# Designing a minibinder against an EthD domain-containing protein

Our target is an EthD domain-containing protein from Monosporascus.

Target sequence: MPATLVLAYPRGSNLDLTYYIDKHLPIALPALTRAGLVSWRVSKAAPGRDGQPASHEVFVFFEFEGVEQIARIAAPENAKANKDASEDLPNYSRLPPISWVVEETASAKLWTDVADCPRTGKEGRGRG

Starting binder: DDDSVSPSFFFQFLIQVIELLMRRKGIKDSKLLSELKSLLAEMESAEAAIAEDKGDKDAKARLKELAEKAPDLLAKLLKMIESKQ

Predicted starting complex, target first:
Amino acid sequence: MPATLVLAYPRGSNLDLTYYIDKHLPIALPALTRAGLVSWRVSKAAPGRDGQPASHEVFVFFEFEGVEQIARIAAPENAKANKDASEDLPNYSRLPPISWVVEETASAKLWTDVADCPRTGKEGRGRG
Amino acid sequence: DDDSVSPSFFFQFLIQVIELLMRRKGIKDSKLLSELKSLLAEMESAEAAIAEDKGDKDAKARLKELAEKAPDLLAKLLKMIESKQ
């Protein structure tokens, strides 16, 4: 069952995205990769509804084949990499992230454009 | 600072993993999980004390001690789970 480690950096973190991607991820990814990381994404939050900054600035998604792989992050072989990644936090964020582990209990690849749902109406393709 | 230790958030998601794995294997309770949860609560308390007083050397020393113990408890817990059917 696919599982994701979700990190969210709260408002006030002032997260340095360039540093995070260029410097921090190279420190953190070796442990994640050894554990079985499938893919990662870093996403900036859109502004809040009332024109305020969102409650969280940046979301990071680390996808794994299962929750068992996430547990392998803690393996002794990763101790140095985990320590180095933890020590790097102040270099890119004023606040620690909030984290979740979520399992994919259901999913589907949905038809999200006209090409994927050609029979929903008269929406044939005029151009390709 | 002299706190080259993993913060409590690093271990928090691992408790979520452990609880999920225990649930799947039908393991209802474990003293090791209770110990780890108690250790993390102490880490959070030390972190809160440091946030109130950046010069609180006792809290910093306590956090370092706790963070050094947490990996061993995690490893024991994961090994216990793996040894169950």

All structures and binding effects here are computed rather than measured, so they may be mistaken.

## Helix 1 and its partners on helix 3

We begin with P7->T, F13->N and L21->W. The binder's P7 touches target S86, its F13 sits among target L5, I70, I73 and V101, and its L21 meets target V67 and E68. This design ranks far worse than the start, and we drop it. No reliable bound arrangement emerges. Polar asparagine probably suits that greasy patch poorly, though any of the mutations could contribute.

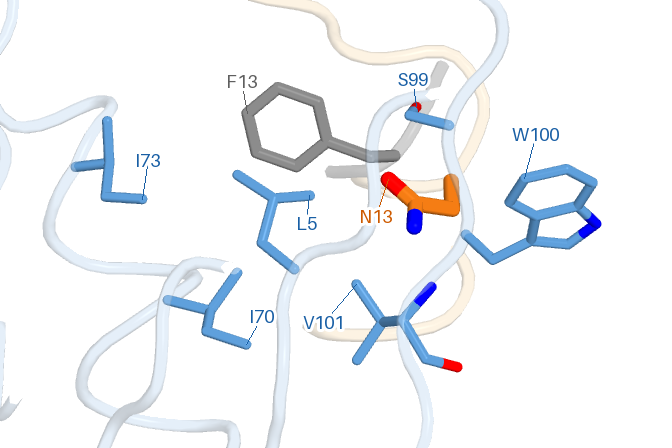
F13->N near target L5, I70, I73 and V101, with the old side chain gray, the new one orange and target residues blue. Here and below, any dashes link polar atoms that lie close in one sampled model; the text counts only contacts that most of the models share.

Back at the start, we try F9->L and L78->N. Binder F9 lies against target L89, P96 and P97, and binder L78 against target A71. The predicted effect is strongly negative, again without a trustworthy placement. Shrinking one hydrophobic contact while making another polar may leave too little to hold the binder.

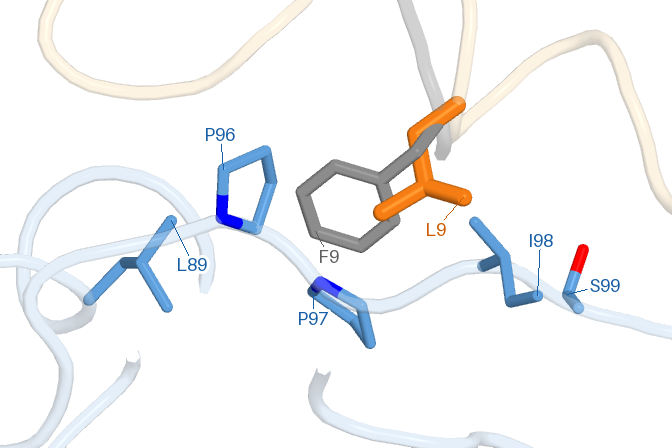
F9->L beside target L89, P96 and P97.

Now take P7->L with P71->Q. Binder P7 touches target S86, while binder P71 makes no lasting contact. This ranks far better and becomes the best design so far. The new L7 reaches target S86 and E87. The new Q71 rests on target A79 and hydrogen-bonds to target N82 and the backbone of target A74. Binder A75 and L78 also gain contacts, although binder R24 loses its salt bridge to target E68. Proline lacks a backbone hydrogen to donate, so replacing it may help the helices as well as the interface. We cannot divide the credit.

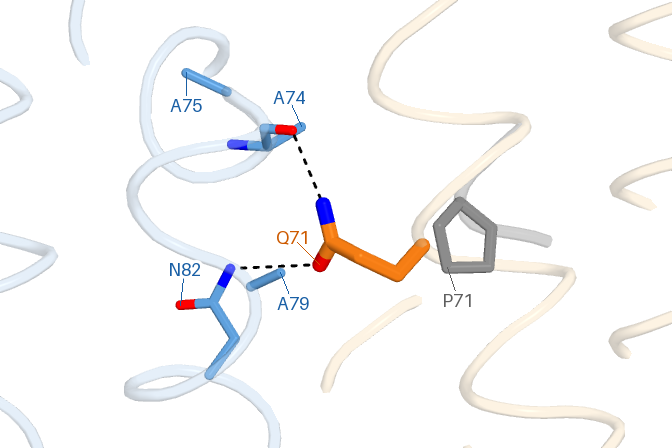
P71->Q with target A74, A75, A79 and N82.

On that base come F13->L, L14->M and I18->F. Binder F13 contacts target L5, I70 and I73, binder L14 touches target A74, and binder I18 only grazes target A71. The predicted effect is positive, so we carry all three forward as the best design so far. The smaller L13 keeps only target L5, but M14 spans target I73 and A74, and F18 covers target A71 and A74. Binder Q16 gains a hydrogen bond to target S99. Alanines leave room for a large neighbor, so moving bulk toward them plausibly improves the fit.

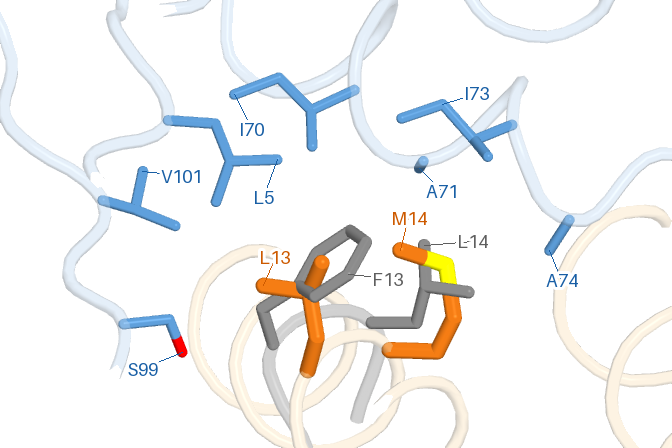
L14->M and F13->L among target L5, I70, A71, I73 and A74.

## Along the interface and around its rim

Next are S4->L, F10->M and E82->S. Binder S4 touches target P90, binder F10 meets target I73 and N82, and binder E82 forms a salt bridge with target R72. The design ranks worse, and we set it aside. Binder L4 and S82 make no lasting contact, and M10 retains only target N82. Losing both the aromatic ring and the charge pair is a likely cost.

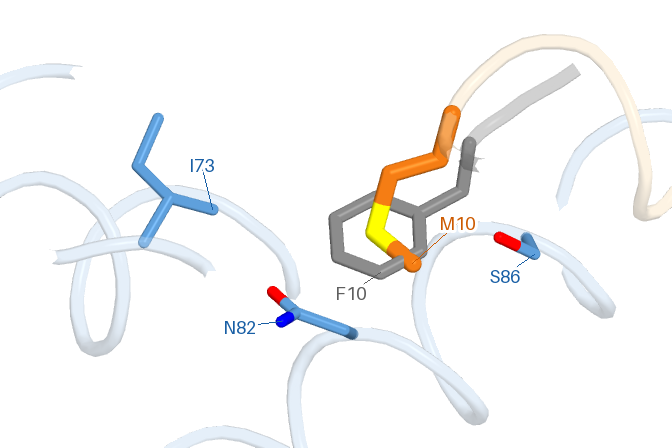
F10->M near target I73, N82 and S86.

What about S34->A and K79->P? Neither binder residue has a regular partner on the target. The ranking is essentially unchanged, so the best design so far stays. The replacements also remain off the interface, which probably explains the tolerance, even for proline in a helix.

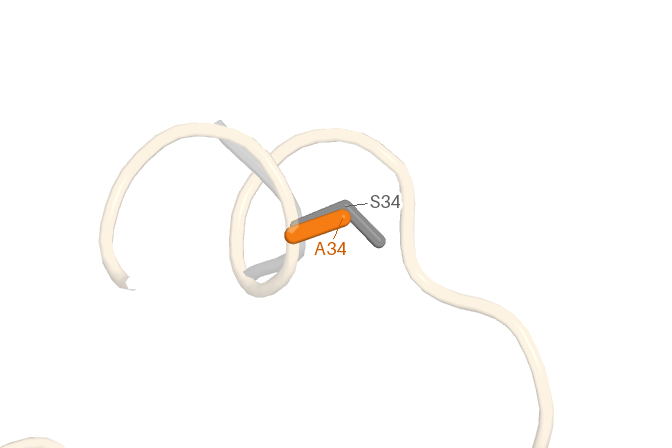
S34->A, with no target residue near enough to be drawn.

Here we combine F10->V, L13->P and E82->R. Binder F10 contacts target I73 and N82, binder L13 touches target L5, and binder E82 pairs with target R72. Against the best design so far, this ranks worse. The short V10 touches target S86 instead. Binder P13 reaches target L5 and S99 but may strain helix 1, and binder R82 puts a positive charge beside target R72, probably turning attraction into repulsion.

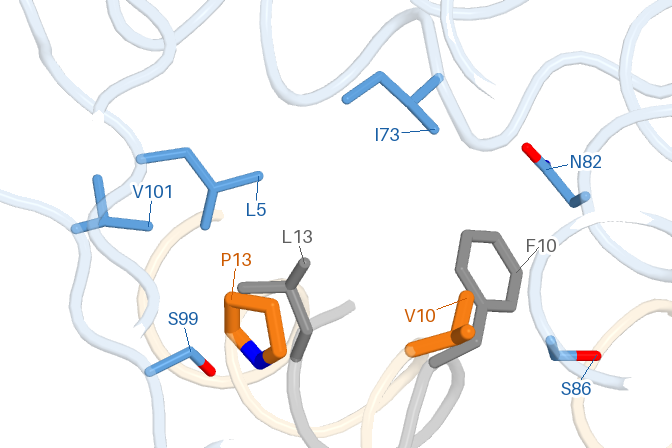
L13->P and F10->V near target L5, I73, N82, S86 and S99.

Consider Q71->I and L78->F. Binder Q71 touches target A79 and hydrogen-bonds to the backbone of target A74, while binder L78 lies across target A71, R72 and A75. The predicted effect is negative. Binder I71 touches target A79 and K83, but its side chain cannot hydrogen-bond. F78 keeps leucine's partners, yet the binder's E82 salt bridge and Q16 hydrogen bond disappear. The added hydrophobic surface apparently fails to repay those polar losses.

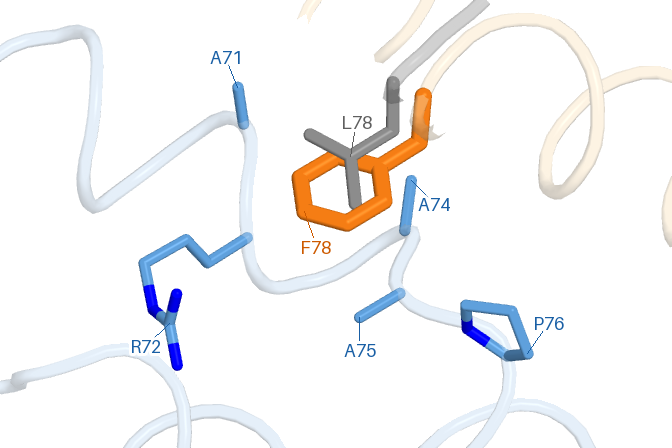
L78->F against target A71, R72 and A75.

## Positions facing the target's strands and helices

We turn to S6->L, L20->K and R24->E. Binder S6 brushes target L89 and P96, binder L20 touches target V67, and binder R24 forms a salt bridge with target E103. This one ranks worse. Binder L6 settles against target L89 and P96, and K20 takes over the bridge to target E103. But binder E24 now sits near that same glutamate, and their repulsion may outweigh the gains.

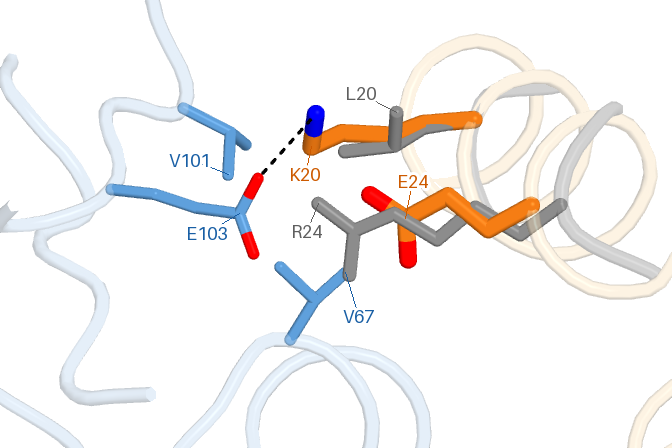
L20->K and R24->E near target V67, V101 and E103.

The next design carries M14->S, L74->V and E82->N. Binder M14 covers target I73 and A74, binder L74 also touches target A74, and binder E82 pairs with target R72. Here the predicted effect is negative. Binder S14 hydrogen-bonds to the backbone of target A71, V74 keeps its partner, and N82 hardly reaches target R72. The new bond seems a poor exchange for methionine's packing and the salt bridge.

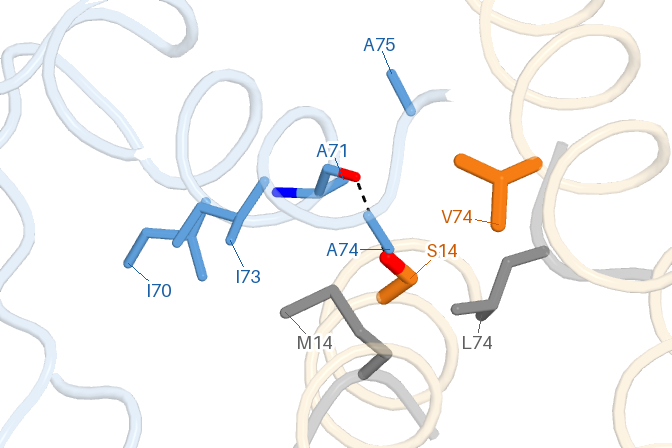
M14->S and L74->V near target A71, I73 and A74.

Now M14->A, L20->M and R24->E go in together. Before the change, binder M14 contacts target I73 and A74, binder L20 meets target V67, and binder R24 bridges to target E103. The design ranks far worse. Binder M20 extends to target V101 and E103, but A14 loses touch with the target, and E24 faces both target E68 and E103. Lost packing probably compounds the repulsion, with no lysine at position 20 to offset it.

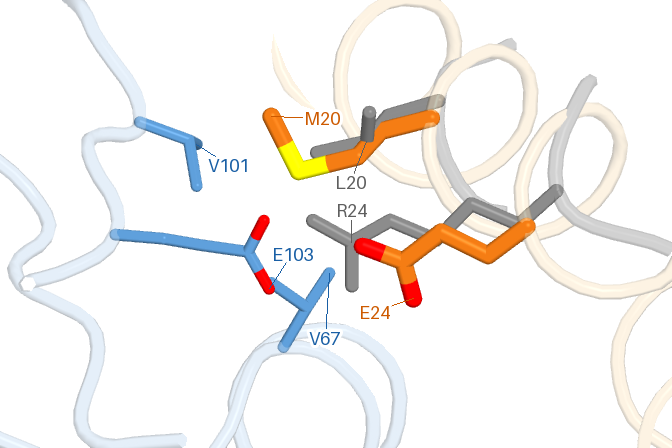
L20->M and R24->E beside target V67, V101 and E103.

At the binder's N-terminus, we try D1->N and S6->Y. Binder D1 has no stable contact, and binder S6 skims target L89 and P96. The predicted effect is neutral, and we keep neither. N1 stays free, while Y6 spreads over target L89, P90, R94, L95 and P96 and hydrogen-bonds to the backbone of R94. These contacts don't explain why nothing is gained.

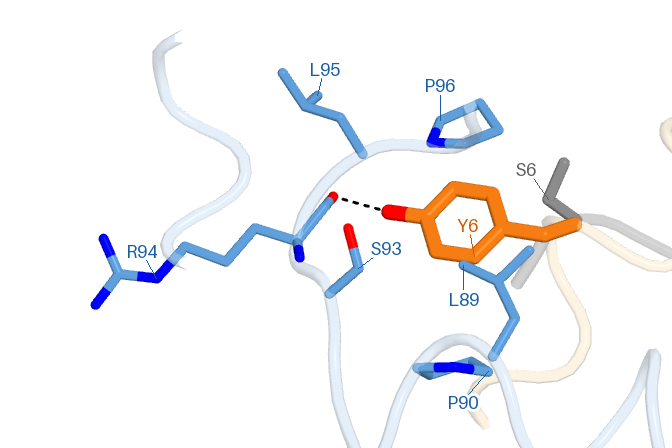
S6->Y beside target L89, P90, R94, L95 and P96.

## The target helix around A71

Take L21->A with L78->W. Binder L21 meets target V67 and E68, and binder L78 covers target A71, R72 and A75. The pair ranks worse than the best design so far. Binder A21 scarcely reaches target V67. W78 adds target P76, but the binder's E82 salt bridge goes, as it does with phenylalanine here. Alanine may be too small for its site, and tryptophan may crowd its neighbors.

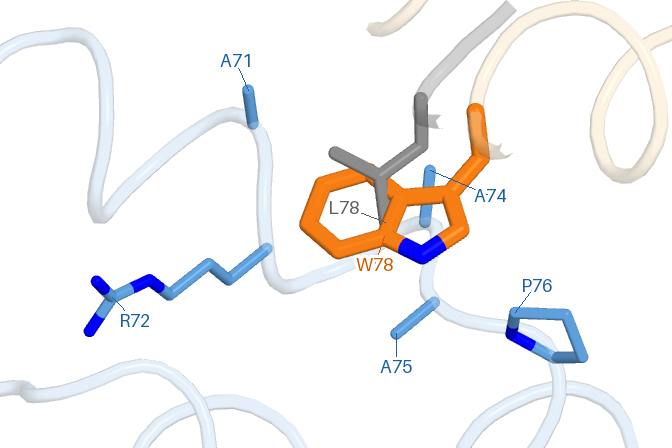
L78->W against target A71, R72, A75 and P76.

Then we have L20->Y, L21->E and L78->I. These binder leucines touch, respectively, target V67, target V67 and E68, and target A71, R72 and A75. The predicted effect is large and negative. Binder Y20 gains a hydrogen bond to target E103, but E21 brings a like charge to target E68. Binder I78 shifts to target A74 and A75. Repulsion and displaced packing are both plausible causes.

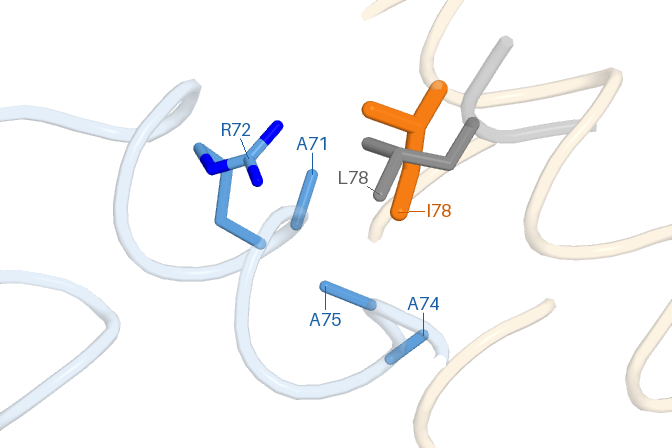
L78->I near target A71, R72, A74 and A75.

L78->I appears again, now with E82->Q. Binder L78 spans target A71, R72 and A75, and binder E82 pairs with that same arginine. This ranks worse. I78 again gives up target A71 and R72, and Q82 makes no lasting contact. Both replacements are close in size to the originals, which suggests that branching, charge or both matter here.

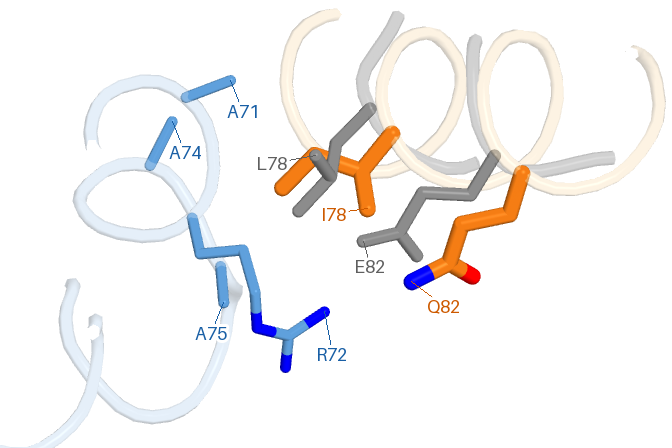
L78->I and E82->Q near target A71, R72, A74 and A75.

## The binder's opening loop and its helices

We revisit S6->Y, with E52->A and L66->K. Binder S6 lightly touches target L89 and P96, while binder E52 and L66 have no regular target partners. The design ranks about level, and we leave it. Binder A52 and K66 stay off the interface. Y6 again hydrogen-bonds to the backbone of target R94 and touches target L89, P90 and P96, so this rim seems to accept tyrosine without rewarding it.

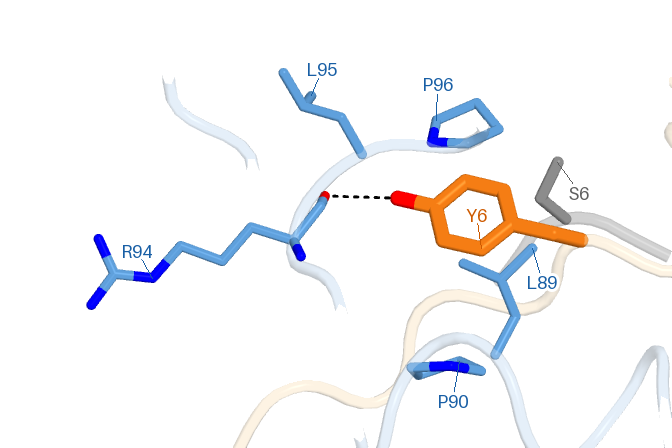
S6->Y near target L89, P90, R94 and P96.

Next come S4->V, F18->V and L21->F. Binder S4 touches target P90, binder F18 covers target A71 and A74, and binder L21 meets target V67 and E68. The predicted effect is sharply negative. With no dependable bound structure, we cannot read new contacts. Removing bulk opposite the alanines and adding it a helical turn away may spoil the fit.

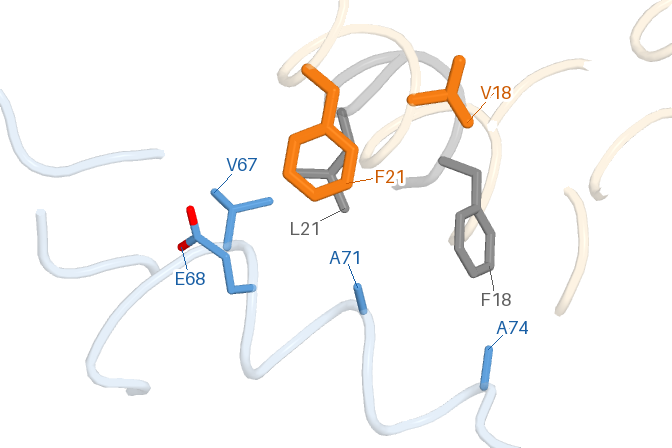
L21->F and F18->V near target V67, E68, A71 and A74.

Here are L13->I, L21->M and L78->G. Binder L13 touches target L5, binder L21 meets target V67 and E68, and binder L78 covers target A71, R72 and A75. The combination ranks far worse. I13 and M21 keep their partners, with I13 adding target S99, but G78 makes no stable contact. Glycine removes the side chain and tends to loosen helices, making it the likeliest cause, though it is not tested alone.

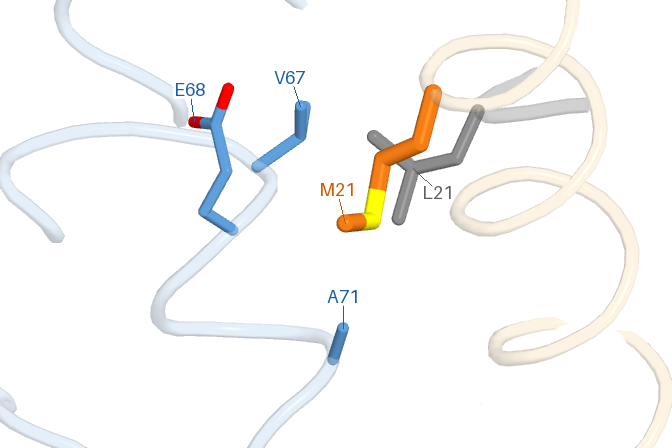
L21->M against target V67, E68 and A71.

Now look at S6->A and L74->M. Binder S6 grazes target L89 and P96, and binder L74 touches target A74. The ranking holds about steady, so the best design so far stands. Binder A6 touches target S86 and L89, while M74 keeps target A74, although binder F18 loses it. Methionine appears to be an acceptable substitute here.

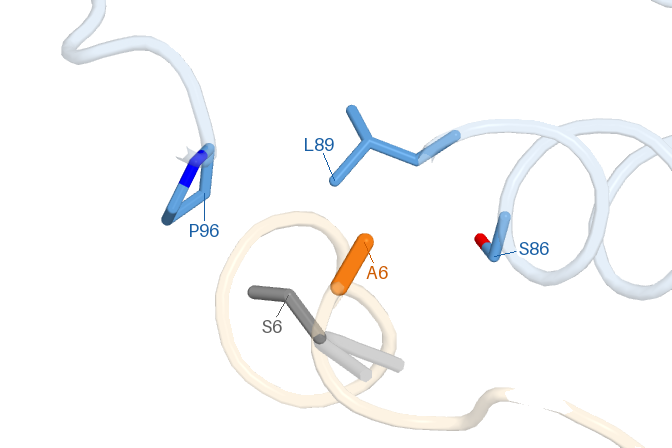
S6->A near target S86, L89 and P96.

## What this target wants

The best design overall carries P7->L, P71->Q, F13->L, L14->M and I18->F, and ranks far better than the start, with a confidently predicted interface.

Its sequence: DDDSVSLSFFFQLMIQVFELLMRRKGIKDSKLLSELKSLLAEMESAEAAIAEDKGDKDAKARLKELAEKAQDLLAKLLKMIESKQ

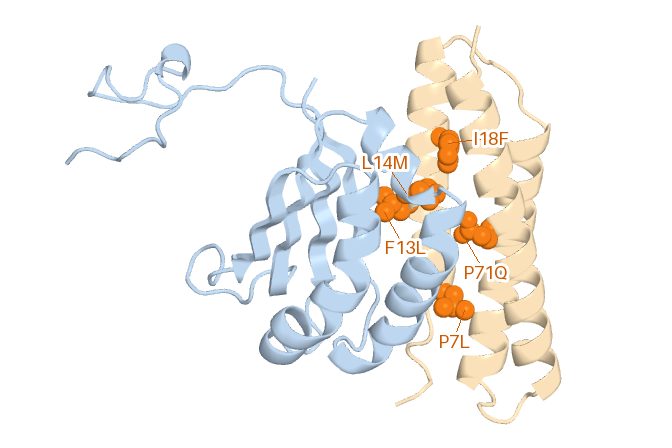
The whole final complex, with the target pale blue, the binder pale orange and side chains that differ from the start as orange spheres.

Because the mutations come in groups, our lessons about single positions are inferences. The predictions favor a hydrophobic face on the binder's helix 1: aromatic F9 and F10, leucine at 7, 13, 20 and 21, and V17 with the larger M14 and F18 over target I70, A71, I73 and A74. On the binder's helix 3, they favor leucine or methionine at 74 and leucine at 78, where every design with a replacement ranks worse.

Around this packing, the predictions favor matched polar partners: binder Q71 donating to the backbone of target A74, positive binder R24 opposite target E103, and negative binder E82 opposite target R72. Extra contacts at binder position 6 bring no evident benefit. The things to avoid are acidic side chains near target E68 and E103, a positive charge beside target R72, small or polar replacements in the hydrophobic face, and proline or glycine where the binder's helices meet the target.